User: The target is a Tox-PL-2 domain-containing protein from Chryseobacterium, possibly just one domain of it.

Target sequence: MPSSFKKIYQCKEFATELMTRMTGQGMKGEMVALKSDTGYIWSETLGRNISTNGDHVGVKVGNMIYDNMFPKGVPYNQWLYDLGVGFPKMQPPIVTPF

Starting nanobody: EVQLVESGGGLVQPGGSLRLSCAASGFTFSGYRMSWVRQAPGKGLEWIGVIYRGGHTEYNPSLKSLVTISRDNSKNTLYLQMNSLRAEDTATYYCARNPEYVSLNAIGHLGIWGQGTTVTVSS

In silico complex, binder last:
């Protein structure tokens, strides 16, 4: 598979696995989904697109968010800033508690 | 004092090209994302695009084929190249320094911006 497809599957797989482990331990969190209308999500920190289908997801716990790119977590506002949330191509994040 | 001064506007014929400049001072230019926006007479603000600190650009999809944003960090200058101009591109063009945070209440949120330079495309 192309590397861009692997990143897409890896972000959903990572977030689902983390959520499953957390719910199994009685921990609460939020699934945060990002959508780009252009089909691309650029990470300034990584200097590359981290999504080529426009979708990305992370698990938010308190002020920290965890995804396949930053599995040890980053502050939520920095993650949003890094991924271009707030620009017209990016829809508002969809936050789903669990 | 943070300042952004746009220049290069004027009268241009339909189909023409124009390059706008934005001179920055009073801050570390290379440390900020920079945007262009425009406002046509009687209209709201329209975001044109952004250039990231490392040179990556993103554009309003409706304008992507018409514009190119570049920066020269050694001259503290932001540029907007516009091609194939039409009457609907008549507007005041502003450069803006993007904030260091995201605001979820405003798409394309802008911090500090200049006074603008006016482009008139004759019909």
């Amino acid at each position: 598979m192309p590397s861009s497809f692997k990143k897409i599957y890896q972000c959903k797989e990572f977030a689902t696995e983390l959520m499953t482990r957390m719910t199994g331990q009685g921990m609460k969190g939020e699934m945060v989904a990002l959508k780009s209308d252009t089909g691309y999500i650029w990470s300034e920190t990584l200097g590359r697109n981290i999504s080529t289908n426009g979708d990305h997801v992370g698990v938010k716990v308190g002020n920290m968010i965890y995804d396949n790119m930053f599995p040890k977590g980053v502050p939520y506002n920095q993650w949003l800033y890094d991924l271009g949330v707030g620009f017209p191509k990016m829809q508002p994040p969809i936050v789903t508690p669990f | 004092e943070v300042q952004l001064v746009e220049s290069g506007g004027g009268l241009v014929q339909p189909g023409g090209s124009l390059r706008l400049s934005c001179a920055a001072s009073g801050f570390t230019f290379s440390g900020y994302r920079m945007s262009w926006v425009r406002q046509a007479p009687g209209k709201g603000l329209e975001w044109i695009g952004v250039i990231y600190r490392g040179g990556h650009t993103e554009y309003n999809p409706s304008l992507k084929s018409l514009v190119t944003i570049s920066r020269d960090n050694s001259k503290n200058t932001l540029y907007l190249q516009m091609n194939s101009l039409r009457a609907e591109d008549t507007a005041t063009y502003y450069c803006a320094r993007n904030p260091e945070y995201v605001s979820l209440n405003a798409i394309g949120h802008l911090g500090i911006w200049g006074q603008g330079t006016t482009v008139t495309v004759s019909s």

Where does the nanobody sit?

Reply: It covers target Trp42 and Glu44, helical Leu80 and Tyr81, and a loop including Val85 through Pro93. Numbering is sequential along each chain, with no antibody scheme. All structures and outcomes here are computed predictions, not measurements. Each trial is compared with the parent, the best design so far.

User: Binder Arg33 forms a salt bridge with target Glu44 and lies against Tyr81, hydrogen-bonding to its backbone. Binder His56 touches target Trp42. What does R33N/H56Y do?

Reply: The modelled interface deteriorates sharply, and no reliable pose emerges. Asparagine lacks arginine's charge and reach, though either replacement could be responsible.

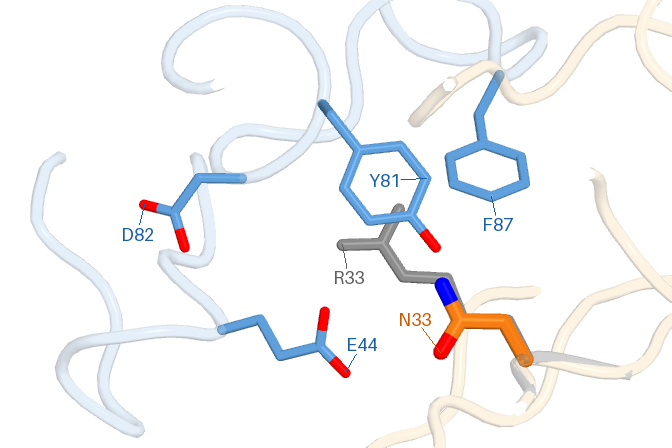
R33N overlaid on the parent's pose near target Glu44 and Tyr81, with the old side chain gray, the new orange and target residues blue. Here and below, any dashes link polar atoms that lie close in one sampled model; the text follows the consensus of the predictions, so the two can differ.

User: What about L104Y? Binder Leu104 rests against target Leu80 and Pro93.

Reply: It is predicted to strengthen binding and becomes the parent. Tyr104 meets target Val85, Gly86 and Pro93, so its broad ring may cover this loop better.

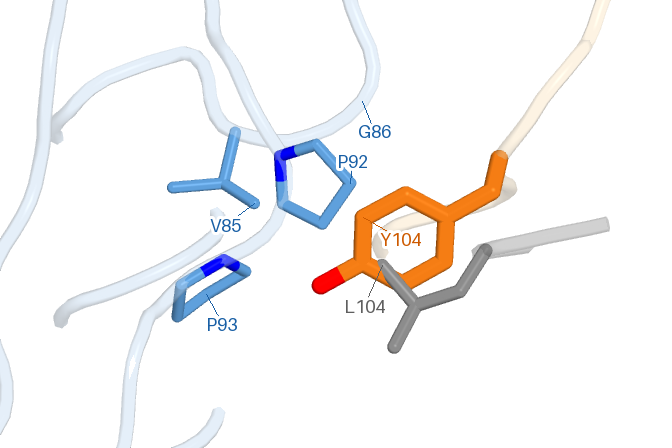
L104Y near target Val85, Gly86 and Pro93, with the old binder overlaid on the new pose.

User: And H56W/N105Q? Binder His56 contacts target Trp42, while binder Asn105 has no stable partner.

Reply: Predicted binding weakens greatly, so the parent stays. The variant cannot be placed confidently. Tryptophan may be too bulky beside target Trp42, but its effect is not isolated.

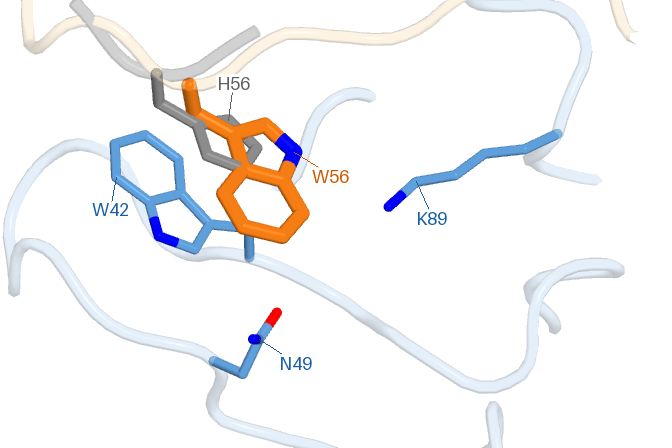
H56W beside target Trp42, Asn49 and Lys89.

User: Binder Pro99 and Glu100 only graze target Tyr81. How does P99I/E100P fare?

Reply: The modelled interface improves, and both replacements carry forward. Each still only grazes Tyr81. Elsewhere, binder Pro61 reaches target Pro88, binder Val102 reaches target Asn77, and binder Ala106 gains a backbone hydrogen bond with target Gly86, while binder Tyr104 leaves target Gly86 and Pro93. Moving the proline may reshape the CDR3 loop.

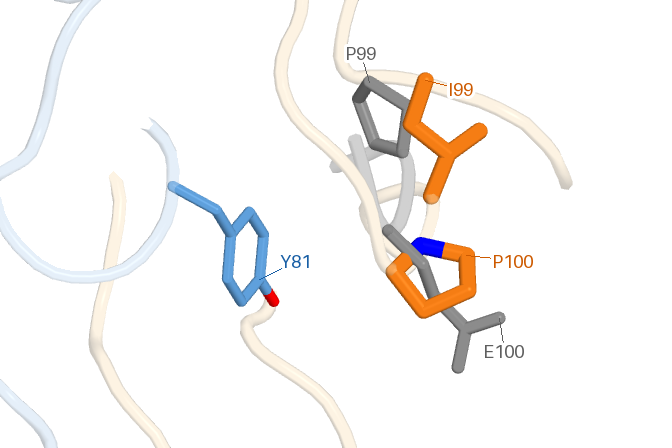
P99I/E100P beside target Tyr81.

User: What follows from Y52L/E58Y/Y101K? Binder Tyr52 touches target Trp42, Glu44 and Phe87, binder Glu58 forms a salt bridge with target Lys89, and binder Tyr101 brushes target Tyr81.

Reply: Together they are predicted to strengthen binding, giving a new parent. Leu52 keeps only Glu44, Tyr58 lies against Phe87, and Lys101 remains peripheral. Binder Arg33 adds a hydrogen bond to target Tyr81, and binder Arg53 and Pro61 settle against target Glu44 and Lys89 respectively, although the recent Asn77 contact and Gly86 bond disappear. Aromatic packing may repay the lost salt bridge, but the credit belongs to the set.

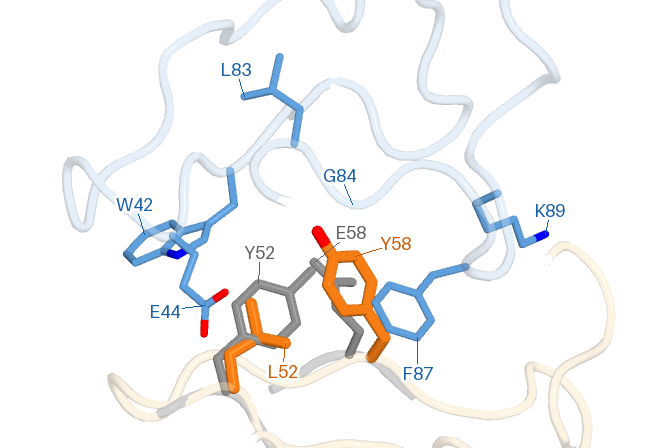
Y52L/E58Y among target Trp42, Glu44, Phe87 and Lys89.

User: Binder Leu52 and Arg53 both press against target Glu44, with Arg53 adding a salt bridge and a backbone hydrogen bond. What about L52V/R53K?

Reply: The modelled interface deteriorates greatly. Val52 still touches Glu44, but Lys53 retains only the backbone bond, and binder Val102 and His109 lose target Val85 and Phe87 respectively. Positive charge alone may not substitute for arginine's geometry, though the shorter valine could also matter.

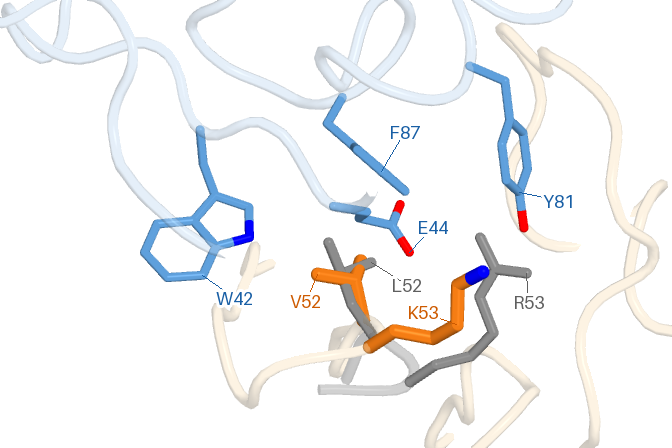
L52V/R53K near target Trp42 and Glu44.

User: And L52Y/P100V/H109M? These binder positions currently touch target Glu44, Tyr81 and Phe87, respectively.

Reply: This trial is predicted to weaken binding substantially. Tyr52 regains target Trp42 and Phe87, and Met109 adds target Gly86, but Val100 hardly reaches Tyr81. Binder Arg53 loses its packing and backbone bond with Glu44, and binder Tyr104 leaves Gly86. Those losses may outweigh the gains.

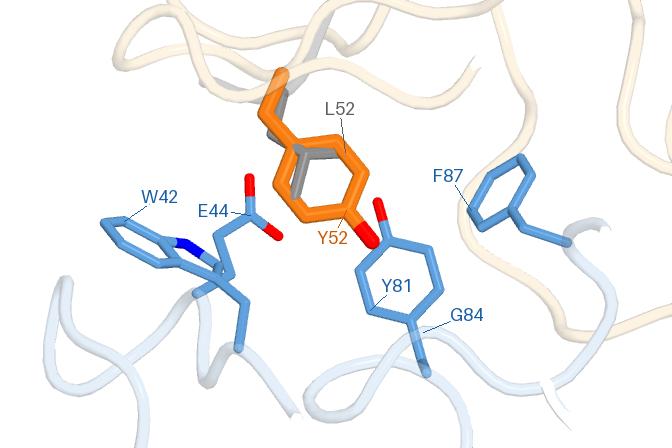
L52Y among target Trp42, Glu44 and Phe87.

User: Consider H56Q/P100E/V102N. Binder His56 meets target Trp42, binder Pro100 meets target Tyr81, and binder Val102 nestles among target Leu80, Tyr81 and Val85.

Reply: A large deterioration of the modelled interface follows, with no dependable pose. Polar side chains probably suit the hydrophobic patch around Tyr81 poorly, and losing histidine may contribute.

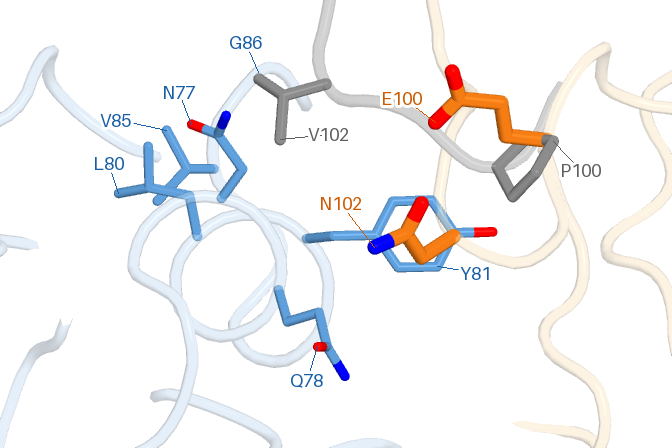
V102N/P100E overlaid on the parent's pose near target Leu80, Tyr81 and Val85.

User: What of V50L/I99E/Y104F? Binder Val50 contacts target Phe87, binder Ile99 skims target Tyr81, and binder Tyr104 now covers target Val85, Gly86 and Pro93.

Reply: Binding is predicted to weaken markedly. Leu50 and Glu99 keep similar contacts, but Phe104 loses Pro93. Binder Trp47 and His109 leave Phe87 as binder Leu52 reaches it. The larger Leu50 might disturb that packing, though the replacements cannot be separated.

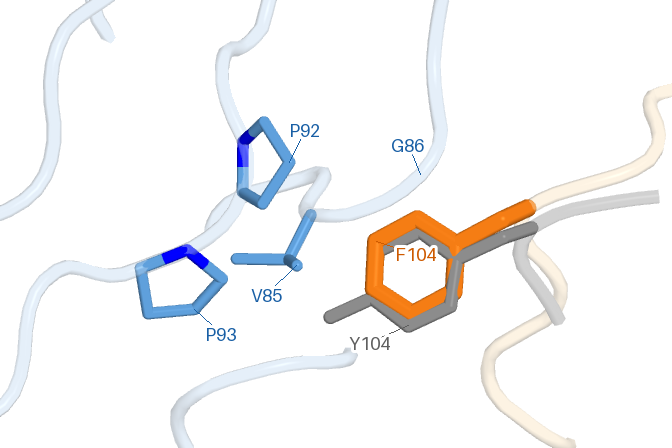
Y104F beside target Val85, Gly86 and Pro93.

User: Binder Ile107 makes no lasting target contact. What does I107L do?

Reply: The modelled interface is essentially unchanged, and the parent stays. Leucine finds no partner either, which probably explains the tolerance.

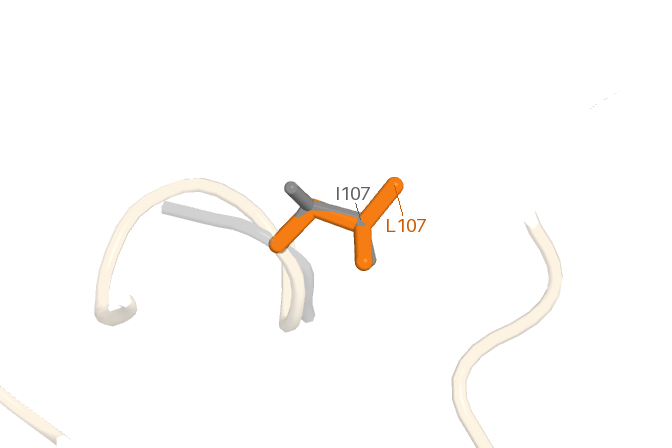
I107L, with no target residue near enough to draw.

User: And L52A, where binder Leu52 leans on target Glu44?

Reply: It is predicted to weaken binding greatly. Ala52 still touches Glu44, so the contacts do not explain this. Leucine's bulk may support neighbouring side chains.

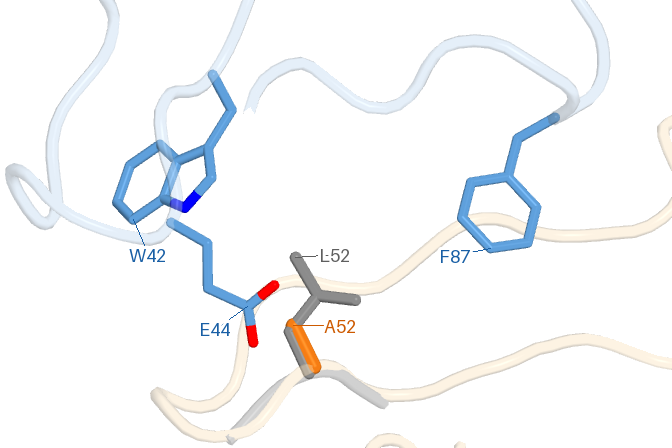
L52A near target Trp42, Glu44 and Phe87.

User: How about R33Y/G54H/Y58F? Binder Arg33 bonds with target Glu44 and Tyr81, binder Gly54 grazes Glu44, and binder Tyr58 touches target Phe87.

Reply: The modelled interface deteriorates severely, leaving no trustworthy pose. Losing the Arg33 salt bridge is a plausible cause, with the other replacements possibly contributing.

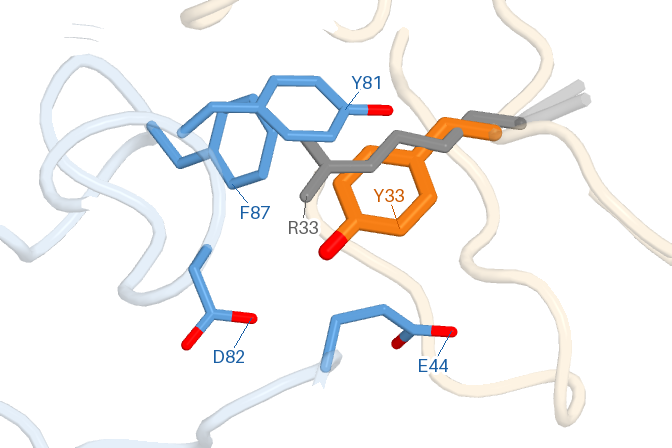
R33Y near target Glu44, Tyr81 and Asp82.

User: Binder Gly31 and Ala106 lack steady partners, while binder His109 touches target Phe87. What happens with G31S/A106L/H109I?

Reply: The modelled interface improves, making this the parent. Leu106 lies against target Phe87 and Pro88, Ser31 and Ile109 have no regular contact, and binder Tyr104 leaves target Val85. New hydrophobic cover from leucine is a likely reason, although it is not tested alone.

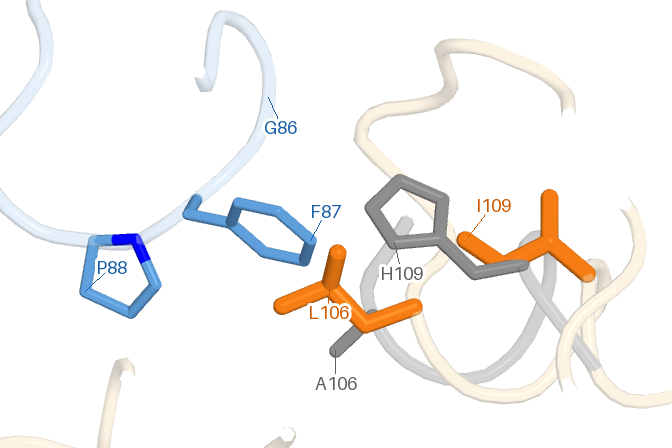
A106L/H109I beside target Gly86, Phe87 and Pro88.

User: What about R33V alone? Binder Arg33 still links target Glu44 and Tyr81.

Reply: Predicted binding weakens sharply. Val33 scarcely reaches Tyr81, and the salt bridge and hydrogen bonds vanish. This single replacement suggests that arginine's length and charged tip matter, consistent with the asparagine and tyrosine variants.

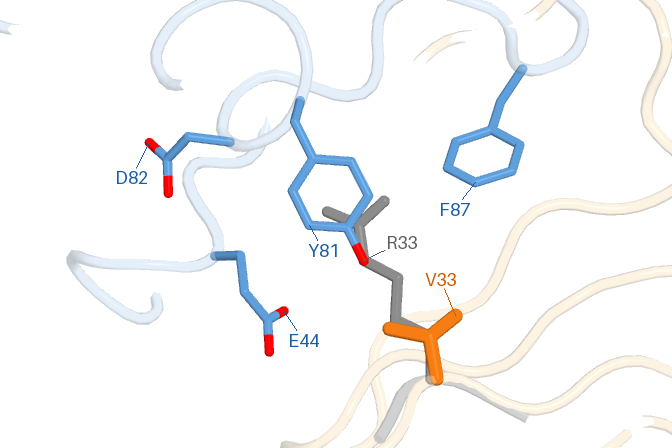
R33V near target Glu44 and Tyr81.

User: And H56R, where binder His56 sits against target Trp42?

Reply: Here the modelled interface deteriorates. Arg56 still touches Trp42, so the contacts give no clear reason. A compact ring may fit best, which would also agree with the tyrosine, tryptophan and glutamine variants.

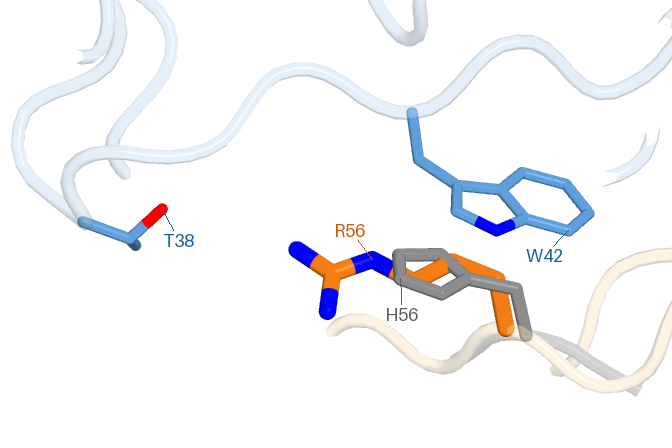
H56R beside target Thr38 and Trp42.

User: What does S31K/G54R/V102G do? Binder Ser31 has no stable contact, binder Gly54 brushes target Glu44, and binder Val102 meets target Leu80, Tyr81 and Val85.

Reply: It is predicted to weaken binding considerably. Lys31 stays unengaged, while Arg54 hydrogen-bonds to the backbone of target Glu44 and Thr45 and touches Gly47. Gly102 merely skims target Asn77 and Tyr81, and Tyr81 loses a hydrogen bond from binder Arg33 and packing from binder Pro100. Uncovering the hydrophobic patch probably costs more than the new bonds return.

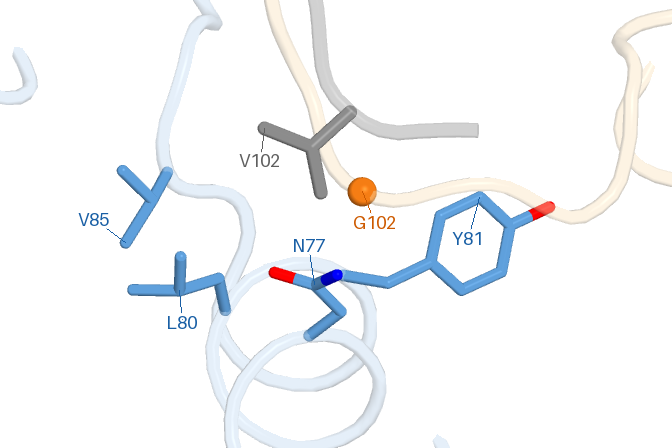
V102G near target Leu80, Tyr81 and Val85.

User: And P100K/K101Y/L106P? Binder Pro100 rests on target Tyr81, binder Lys101 grazes it, and binder Leu106 covers target Phe87 and Pro88.

Reply: The modelled interface deteriorates. Lys100 and Tyr101 keep comparable contacts, but Pro106 no longer engages the target. That loss is the visible suspect, though relocating proline could also alter the loop's shape.

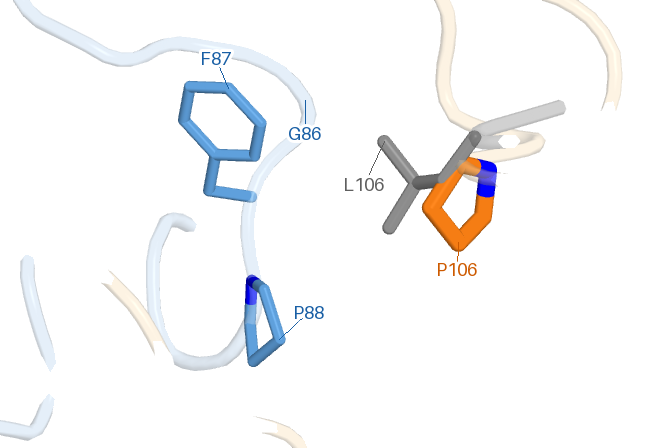
L106P near target Gly86, Phe87 and Pro88.

User: How does Y58R/Y59R/V102I fare? Binder Tyr58 touches target Phe87, binder Tyr59 skims target Pro88, and binder Val102 contacts target Leu80, Tyr81 and Val85.

Reply: The combination is predicted to weaken binding, so the parent stays. Each position keeps its partners, and binder Arg33 and Leu52 even gain Phe87, leaving the result unexplained by contacts. Added positive charge near target Lys89 might be unfavourable.

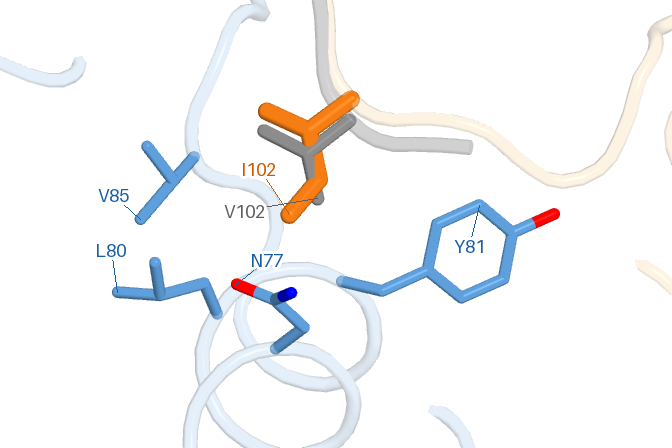
V102I among target Leu80, Tyr81 and Val85.

User: Which design is best overall?

Reply: The one carrying G31S/Y52L/E58Y/P99I/E100P/Y101K/L104Y/A106L/H109I. Its modelled interface is confidently placed and greatly improved over the start.

Final sequence: EVQLVESGGGLVQPGGSLRLSCAASGFTFSSYRMSWVRQAPGKGLEWIGVILRGGHTYYNPSLKSLVTISRDNSKNTLYLQMNSLRAEDTATYYCARNIPKVSYNLIGILGIWGQGTTVTVSS

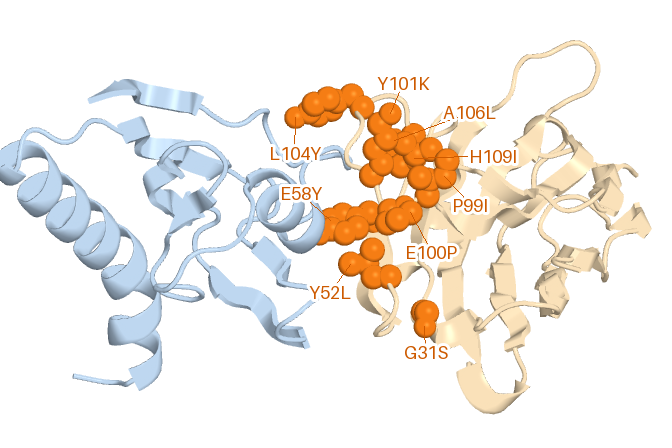
The whole final complex, with the target pale blue, the binder pale orange and side chains that differ from the start as orange spheres.

User: What does this target want from a binder?

Reply: The predictions favor a charged anchor flanked by hydrophobic packing. Binder Arg33 and Arg53 pair with target Glu44, and Arg33 also hydrogen-bonds to target Tyr81. Nearby, they favor leucine at binder position 52 and a compact His56 against target Trp42.

Around target Phe87 and Pro88, they favor aromatic or aliphatic side chains: binder Trp47, Val50, Tyr58, Pro61 and Leu106. Binder Pro100 and Val102 cover the patch around target Tyr81, while binder Tyr104 lies against target Gly86 and Pro92. Single replacements support the choices at 33, 52, 56 and 104; the rest rely on grouped replacements or contacts alone.

The predictions argue against removing either arginine, shrinking Leu52, replacing His56, making position 102 tiny or polar, or giving up Leu106's packing. Extra contacts are a poor bargain when they come with the loss of these central ones.